The target is D-aminoacyl-tRNA deacylase from Levilactobacillus brevis.

Target sequence: MRVLLQRVSQASVSIDDTVHGQIGSGFLLLVGAQDQDTSEQIDYLVHKISHLRVFEDDAGKMNLSINDVGGQILSVSQFTLYANTKKGNRPSFVGAGDPQHASQIYDEFNQKLAATGLTVATGVFGADMQVALVNDGPVTIWFDTDA

Starting minibinder sequence: RQTRVTLNPNAGFELMARGPEDTEEGRLSAMVEILAFFLPGFTEEQIRQLIADGDIEVIYDEEDKIFIAFDYLGR

A model of the two together, with the target as the first chain:
Amino acid sequence: MRVLLQRVSQASVSIDDTVHGQIGSGFLLLVGAQDQDTSEQIDYLVHKISHLRVFEDDAGKMNLSINDVGGQILSVSQFTLYANTKKGNRPSFVGAGDPQHASQIYDEFNQKLAATGLTVATGVFGADMQVALVNDGPVTIWFDTDA
Amino acid sequence: RQTRVTLNPNAGFELMARGPEDTEEGRLSAMVEILAFFLPGFTEEQIRQLIADGDIEVIYDEEDKIFIAFDYLGR
């Protein structure tokens, strides 16, 4: 399971020019599931993300978590289909996993994040989405449970 | 630094599916690609220069197998 985390001062996701979800200060997450992913990878990442100390305290040190500052999460699925057409070949999809499995992993991940007490806004799995954000930093973190 | 970004999360981000190459250069290249995605005003070459100059710090956490980038632009 791979998650790209970006600290933001605000973010939104739109479908057909209509805002579907939006947050203030917190994290934008781009979430990619793999075929081997289970609740084990979800539980690991939910714990890491909810406890991640990347917000500054009164002394200017990164000692605070997203919960400590009342930050919000915008979780957006990244179901990447490589249209890998090599010289007129039929598209080869090296995807993030089976779409139904990836959707189930994504939904469980979001539900468990919200269960920690965080506000979790979402896009729609597999929709043609646009994300708008304001970087805060940036602080950019790549998680890979397969590493 | 606060930069406004618009992106399509479903477009062609191969790294999410493939993962980084397991070499020091492969890991750096992956982080440069990620940063270019969130910093659309910068080319990968410019981002590599920012890292070389210390304006962006990239850290590989061996214990948790994660990459962390901090942008110090404007400090």

All structures and binding outcomes described here are computed predictions, with no experiment behind them.

## Variant 1: G12L

G12L is expected to strengthen the complex with the target. Gly12, in the binder's first helix, makes no steady contact, whereas leucine reaches Leu4 and Leu30 on the target's strands. The gain probably comes from covering this hydrophobic surface, although nearby contacts also shift: binder Phe13 leaves target Leu4 and meets Val76 and Ser77. This variant becomes the parent sequence, on which the next substitutions are made.

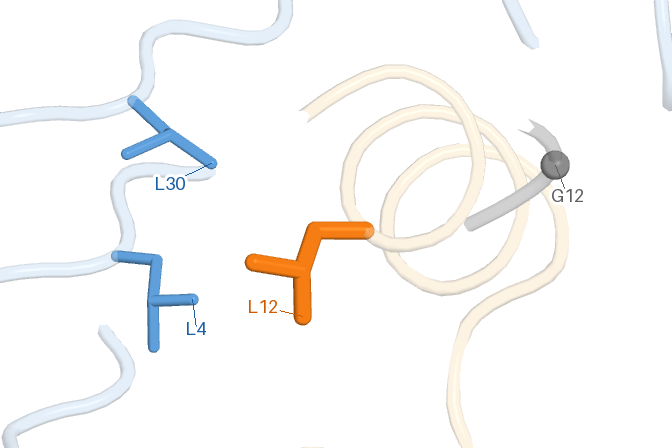
G12L beside target Leu4 and Leu30, with the old binder laid onto the new pose, the old side chain in gray, the new one in orange and target residues in blue. Dashes in these pictures mark polar contacts in a single prediction; the text goes by what most predictions agree on, which may be fewer bonds.

## Variant 2: F13Y, L15I and A17L

Predicted affinity for the variant combining F13Y, L15I and A17L goes down. In the binder's first helix, Tyr13 keeps target Gln78 but trades Leu30, Val76 and Ser77 for Phe93 and Ala96. Binder Ile15 still touches target Trp142, while position 17 moves from target Thr80 to Gly95 and Ala96. Binder Leu12 loses its hydrophobic partners, suggesting a displaced helix, but no single substitution can be blamed. The parent sequence stands.

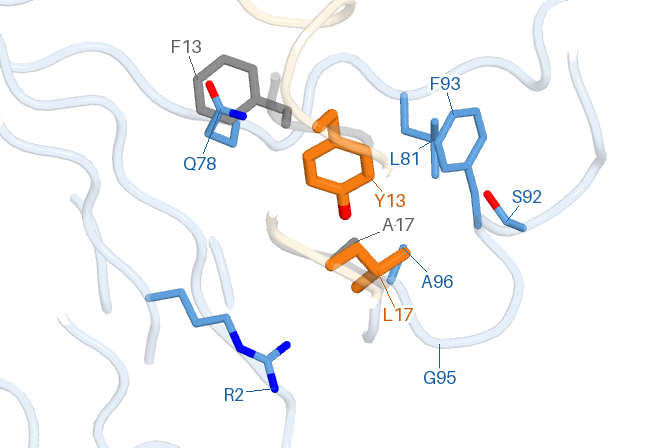
F13Y and A17L, with target residues including Arg2, Gln78, Phe93, Gly95 and Ala96.

## Variant 3: F67W

The binder is altered by F67W, and its modelled grip on the target stays about as it was. At this site in the binder's third strand, either ring lies against target Trp142, and the backbone hydrogen bond to that residue persists. The larger ring seems to add nothing useful, and Phe67 is retained.

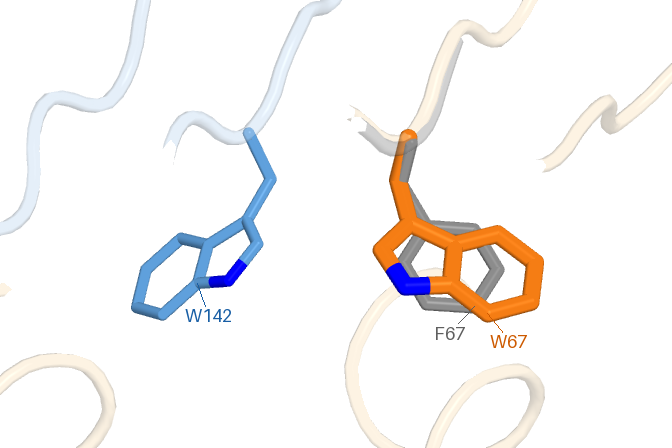
F67W beside target Trp142.

## Variant 4: L15E

Compared with the parent sequence, the binder carrying L15E shows a loss of predicted affinity. Leu15, in the binder's first helix, rests against target Trp142, which glutamate only grazes. Binder Leu12 also loses target Leu4 and Leu30. A charged group is probably a poor replacement for hydrocarbon beside the indole ring, and the substitution is dropped.

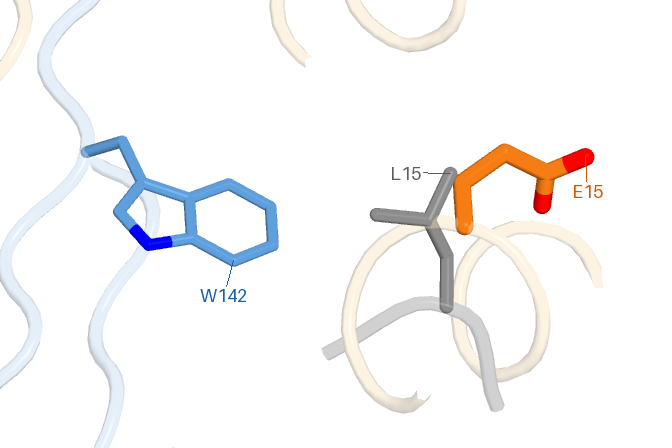
L15E beside target Trp142.

## Variant 5: V5P

V5P appears, in the prediction, to impair binding. Val5, in the binder's first strand, lies against target Leu133 and forms a backbone hydrogen bond with it. Proline loses both interactions, and the nearby backbone bond from binder Thr3 to target Asn135 disappears too. Proline has no amide hydrogen and restricts the backbone, which likely disrupts the strand pairing. Val5 stays.

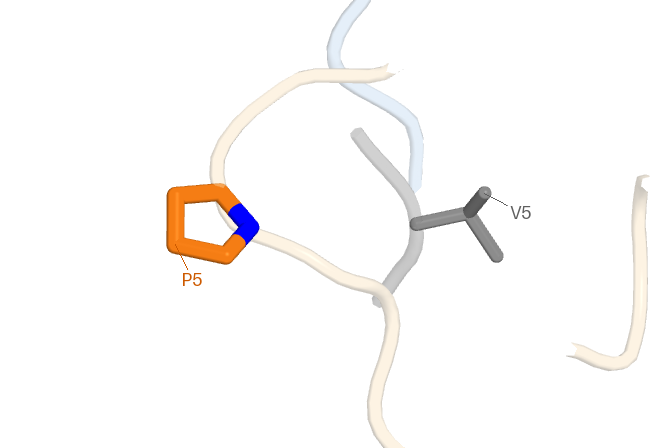
V5P, with the old binder laid onto the new pose and no target residue near enough to be drawn.

## Variant 6: M16L

M16L is expected to leave the complex essentially unchanged. Met16, in the binder's first helix, contacts target Arg2, Val3, Leu4 and Leu30. Leucine exchanges Val3 for Trp142 among these partners and preserves the backbone hydrogen bond to target Arg2. A hydrophobic side chain of similar size apparently serves as well, and the parent sequence keeps methionine.

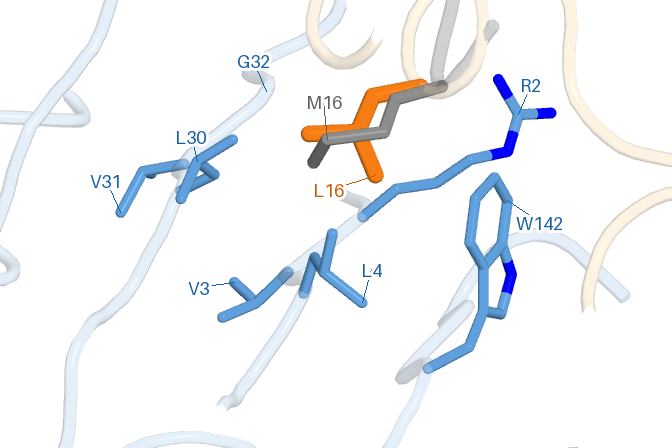
M16L among target residues including Arg2, Val3, Leu4, Leu30 and Trp142.

## Variant 7: A30F

Predicted affinity for the A30F variant goes up. Ala30, in the binder's second helix, has no lasting target contact, but phenylalanine extends to target Trp142. Binder Leu15 and Ile34 give up their contacts with that residue, while binder Leu39 gains target Pro138. An aromatic partner plausibly covers the indole better than the aliphatic ones did. A30F joins the parent sequence.

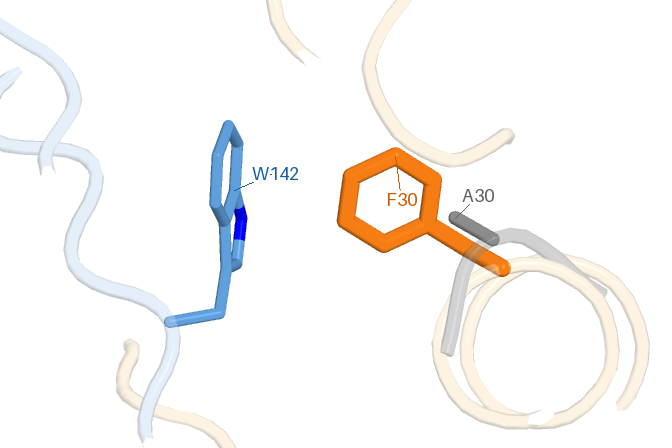
A30F beside target Trp142.

## Variant 8: V5D, F13L and F38S

The binder is altered by V5D, F13L and F38S, and its predicted grip loosens greatly. Binder Asp5 keeps the backbone bond to target Leu133 but no longer nestles against it. Binder Leu13 meets target Tyr82 in place of Leu30, Val76, Ser77 and Gln78. In the binder's second helix, Ser38 hydrogen-bonds to target Gln6 but lacks the ring that covered Leu4, Gln6 and Leu133. Lost hydrophobic burial is a likely cause, though the separate contributions are unknown. None is carried forward.

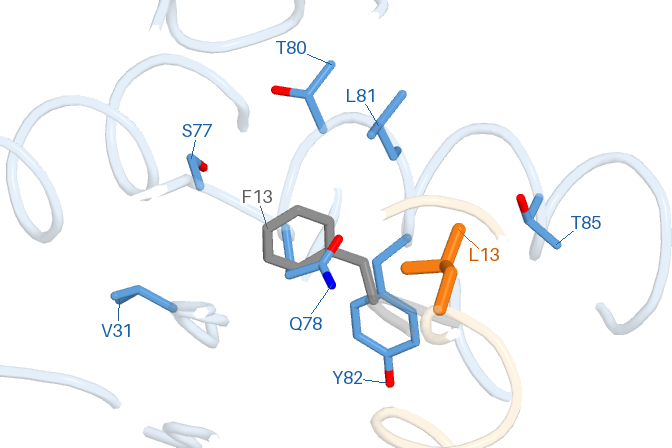
F13L, with target residues including Ser77, Gln78 and Tyr82.

## Variant 9: I68M

Relative to the parent sequence, the binder carrying I68M shows a gain in computed affinity. In the binder's third strand, isoleucine and methionine both touch target Ile141, so the contacts do not explain the gain. The flexible, unbranched side chain may simply fit that surface more closely. I68M is carried forward.

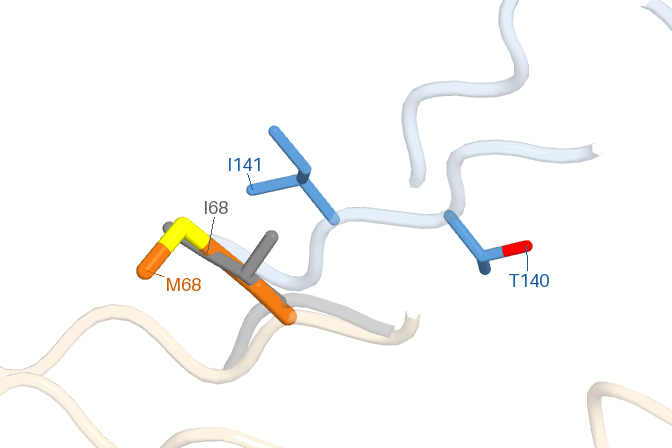
I68M beside target Thr140 and Ile141.

## Variant 10: M16S

M16S is predicted to impair binding severely. Binder Ser16 retains the backbone bond to target Arg2 and the contact with Trp142, and adds a hydrogen bond to Gln78, but it loses Val3, Leu4 and Leu30. Binder Leu12 and Phe13 shed contacts as well. Since leucine is tolerated here, the position seems to need hydrophobic bulk that a polar bond cannot replace. Met16 remains.

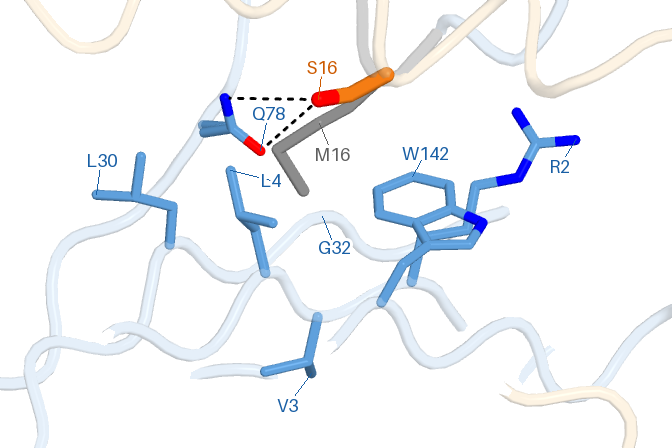
M16S among target residues including Arg2, Leu4, Leu30, Gln78 and Trp142.

## Variant 11: F67N

F67N is expected to leave the strength of the complex about the same. Binder Asn67 maintains both the backbone hydrogen bond and the packing that phenylalanine has with target Trp142. Together with F67W, this suggests that the main chain matters more here than the side chain. The parent sequence is unchanged.

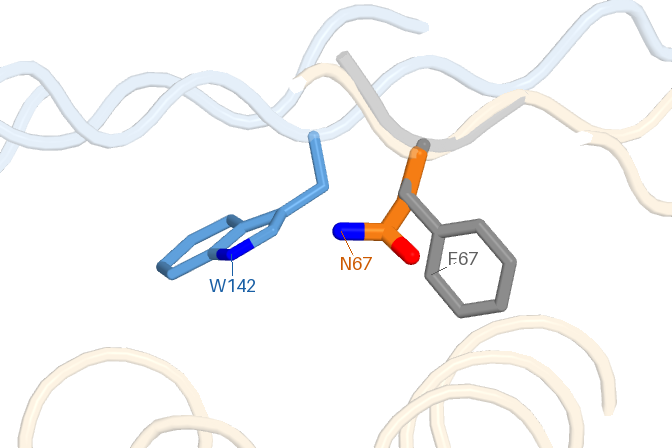
F67N beside target Trp142.

## Variant 12: R4P, M16R and A69K

Predicted affinity for the variant with R4P, M16R and A69K falls sharply. Binder loop position 4 only skims the target with either residue. Binder Arg16 gains hydrogen bonds to target Gln78 and the backbones of Arg2 and Leu30, but loses Val3 and Leu4. In the binder's third strand, Lys69 touches target Met62 and forfeits alanine's backbone bond to Thr140. A charge in a hydrophobic site and weakened strand pairing could both contribute, but neither is isolated. All three substitutions are discarded.

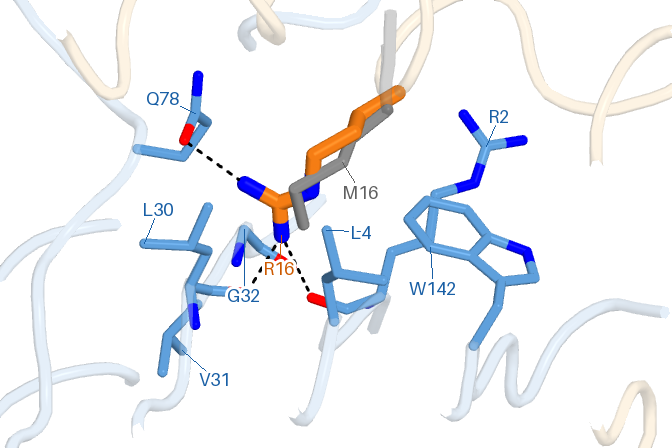
M16R among target residues including Arg2, Leu4, Leu30, Gln78 and Trp142.

## Variant 13: R18H

The binder is altered by R18H, and its modelled hold on the target becomes far looser. At this site in the binder's first helix, both residues only brush target Arg2, so direct contacts do not account for the loss. Elsewhere, binder Leu12 leaves target Leu4 and Leu30, and binder Pro9 moves from target Met129 to Leu30, Val76 and Gln78. The effect may therefore be indirect, through the seating of the helix. Arg18 is kept.

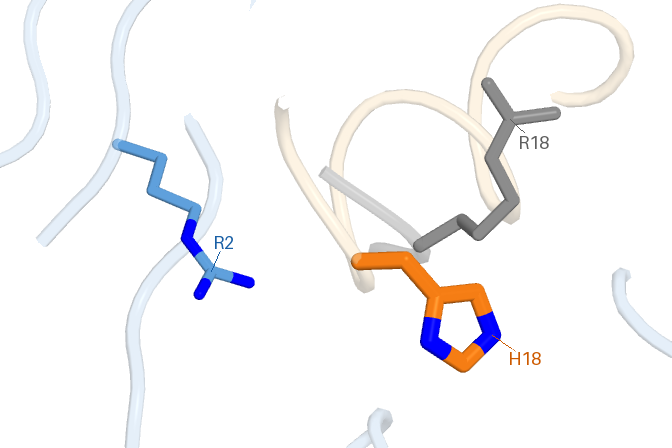
R18H near target Arg2.

## Variant 14: V5F

Compared with the parent sequence, the binder carrying V5F shows lower predicted affinity. Binder Phe5 keeps valine's backbone bond and packing with target Leu133 and also reaches Asn135. Target Thr140 meanwhile exchanges binder Met31 for Leu35. These contacts give no clear reason for the loss, though a compact, β-branched residue may suit this strand better than a bulky ring. The substitution is set aside.

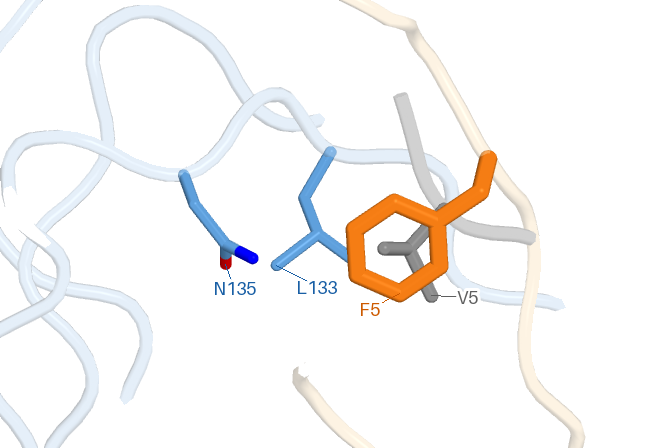
V5F beside target Leu133 and Asn135.

## Variant 15: A69Y

A69Y appears to impair binding in the computed complex. Binder Ala69 forms a backbone hydrogen bond with target Thr140, whereas tyrosine loses it and makes only glancing contact with Val139 and Thr140. The same bond is missing in the variant containing A69K, so large side chains here probably disturb strand pairing. Alanine is retained.

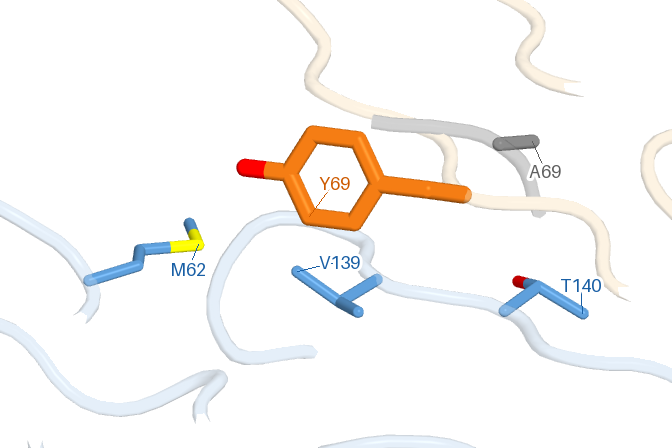
A69Y near target Met62, Val139 and Thr140.

## Variant 16: A17V

A17V is expected to weaken the complex. Ala17, in the binder's first helix, sits against target Leu81 and Tyr82. Valine keeps the backbone bond to target Arg2 but loses this packing, and binder Leu12 and Phe13 both leave target Leu30. Valine is larger and less favorable in helices, and may unseat this one. The parent sequence keeps Ala17.

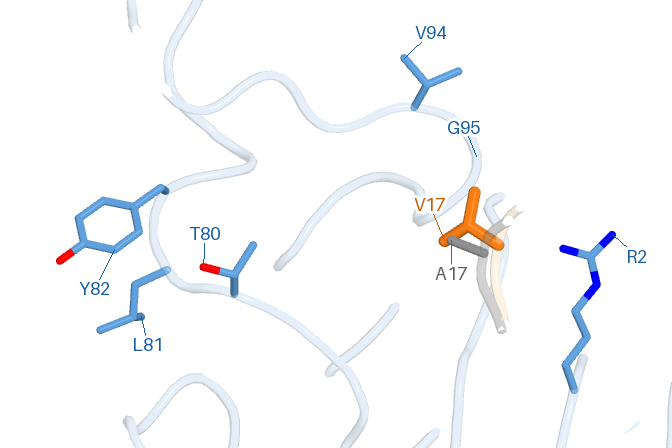
A17V, with target residues including Arg2, Leu81 and Tyr82.

## Variant 17: R4W, F30W and F67L

Predicted affinity for the variant combining R4W, F30W and F67L goes up. Where binder Arg4 scarcely meets the target, tryptophan lies across target Gln10, Ala132, Leu133 and Val134. Binder Trp30 and Leu67 preserve their predecessors' interactions with target Trp142, while binder Leu12 loses target Leu4. The broad indole at position 4 is a plausible source of the gain, but no variant tests it alone. All three substitutions are carried forward.

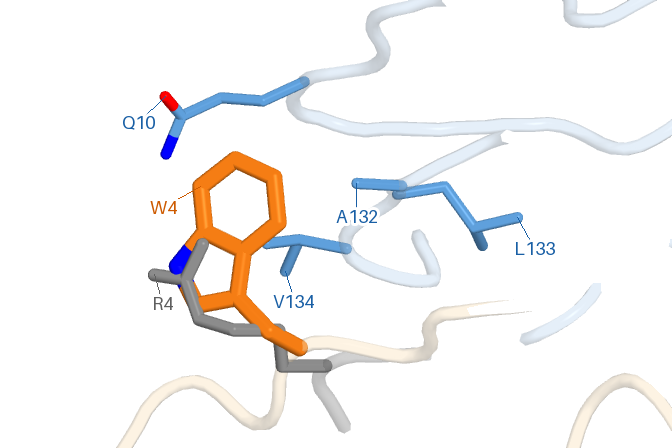
R4W beside target Gln10, Ala132, Leu133 and Val134.

## The resulting design

Variant 17 is the best design overall and is predicted to bind far better than the starting sequence. It carries R4W, G12L, A30W, F67L and I68M.

Final sequence: RQTWVTLNPNALFELMARGPEDTEEGRLSWMVEILAFFLPGFTEEQIRQLIADGDIEVIYDEEDKILMAFDYLGR

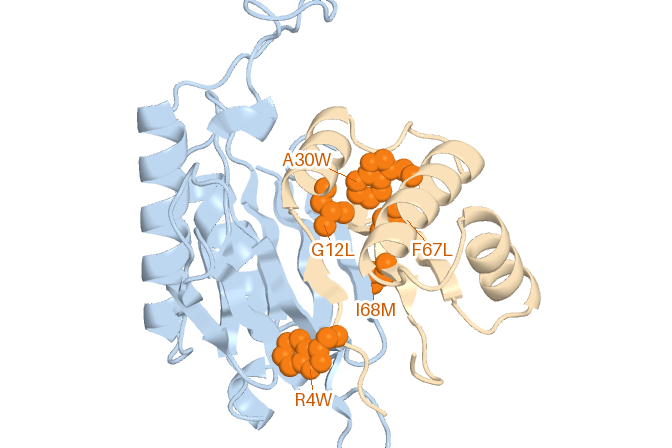
The whole final complex, with the target in pale blue, the binder in pale orange and side chains that differ from the start as orange spheres.

The predictions favor a binder that pairs its backbone with two target strands: binder Val5 and Leu7 with target Leu133 and Val131, and binder positions 67 and 69 with target Trp142 and Thr140. Among the residues tried, valine is preferred at binder position 5, methionine at 68 and alanine at 69, while 67 tolerates very different side chains.

They also favor hydrophobic cover for target Leu4, Leu30 and Trp142. On the binder, this means leucine at 12 and 15, methionine or leucine at 16, and an aromatic residue at 30. Phenylalanines at 13 and 38 and tryptophan at 4 extend the modelled interface, though their support comes only from combined substitutions.

In the binder, the predictions disfavor proline or a bulky ring at 5, a large side chain at 69, a negative charge at 15, a small polar residue at 16, valine at 17 and histidine at 18. Many variants with weaker predicted binding pull binder Leu12 away from both target Leu4 and Leu30, so an added contact seems to be worth little if it disturbs the first helix or the paired strands.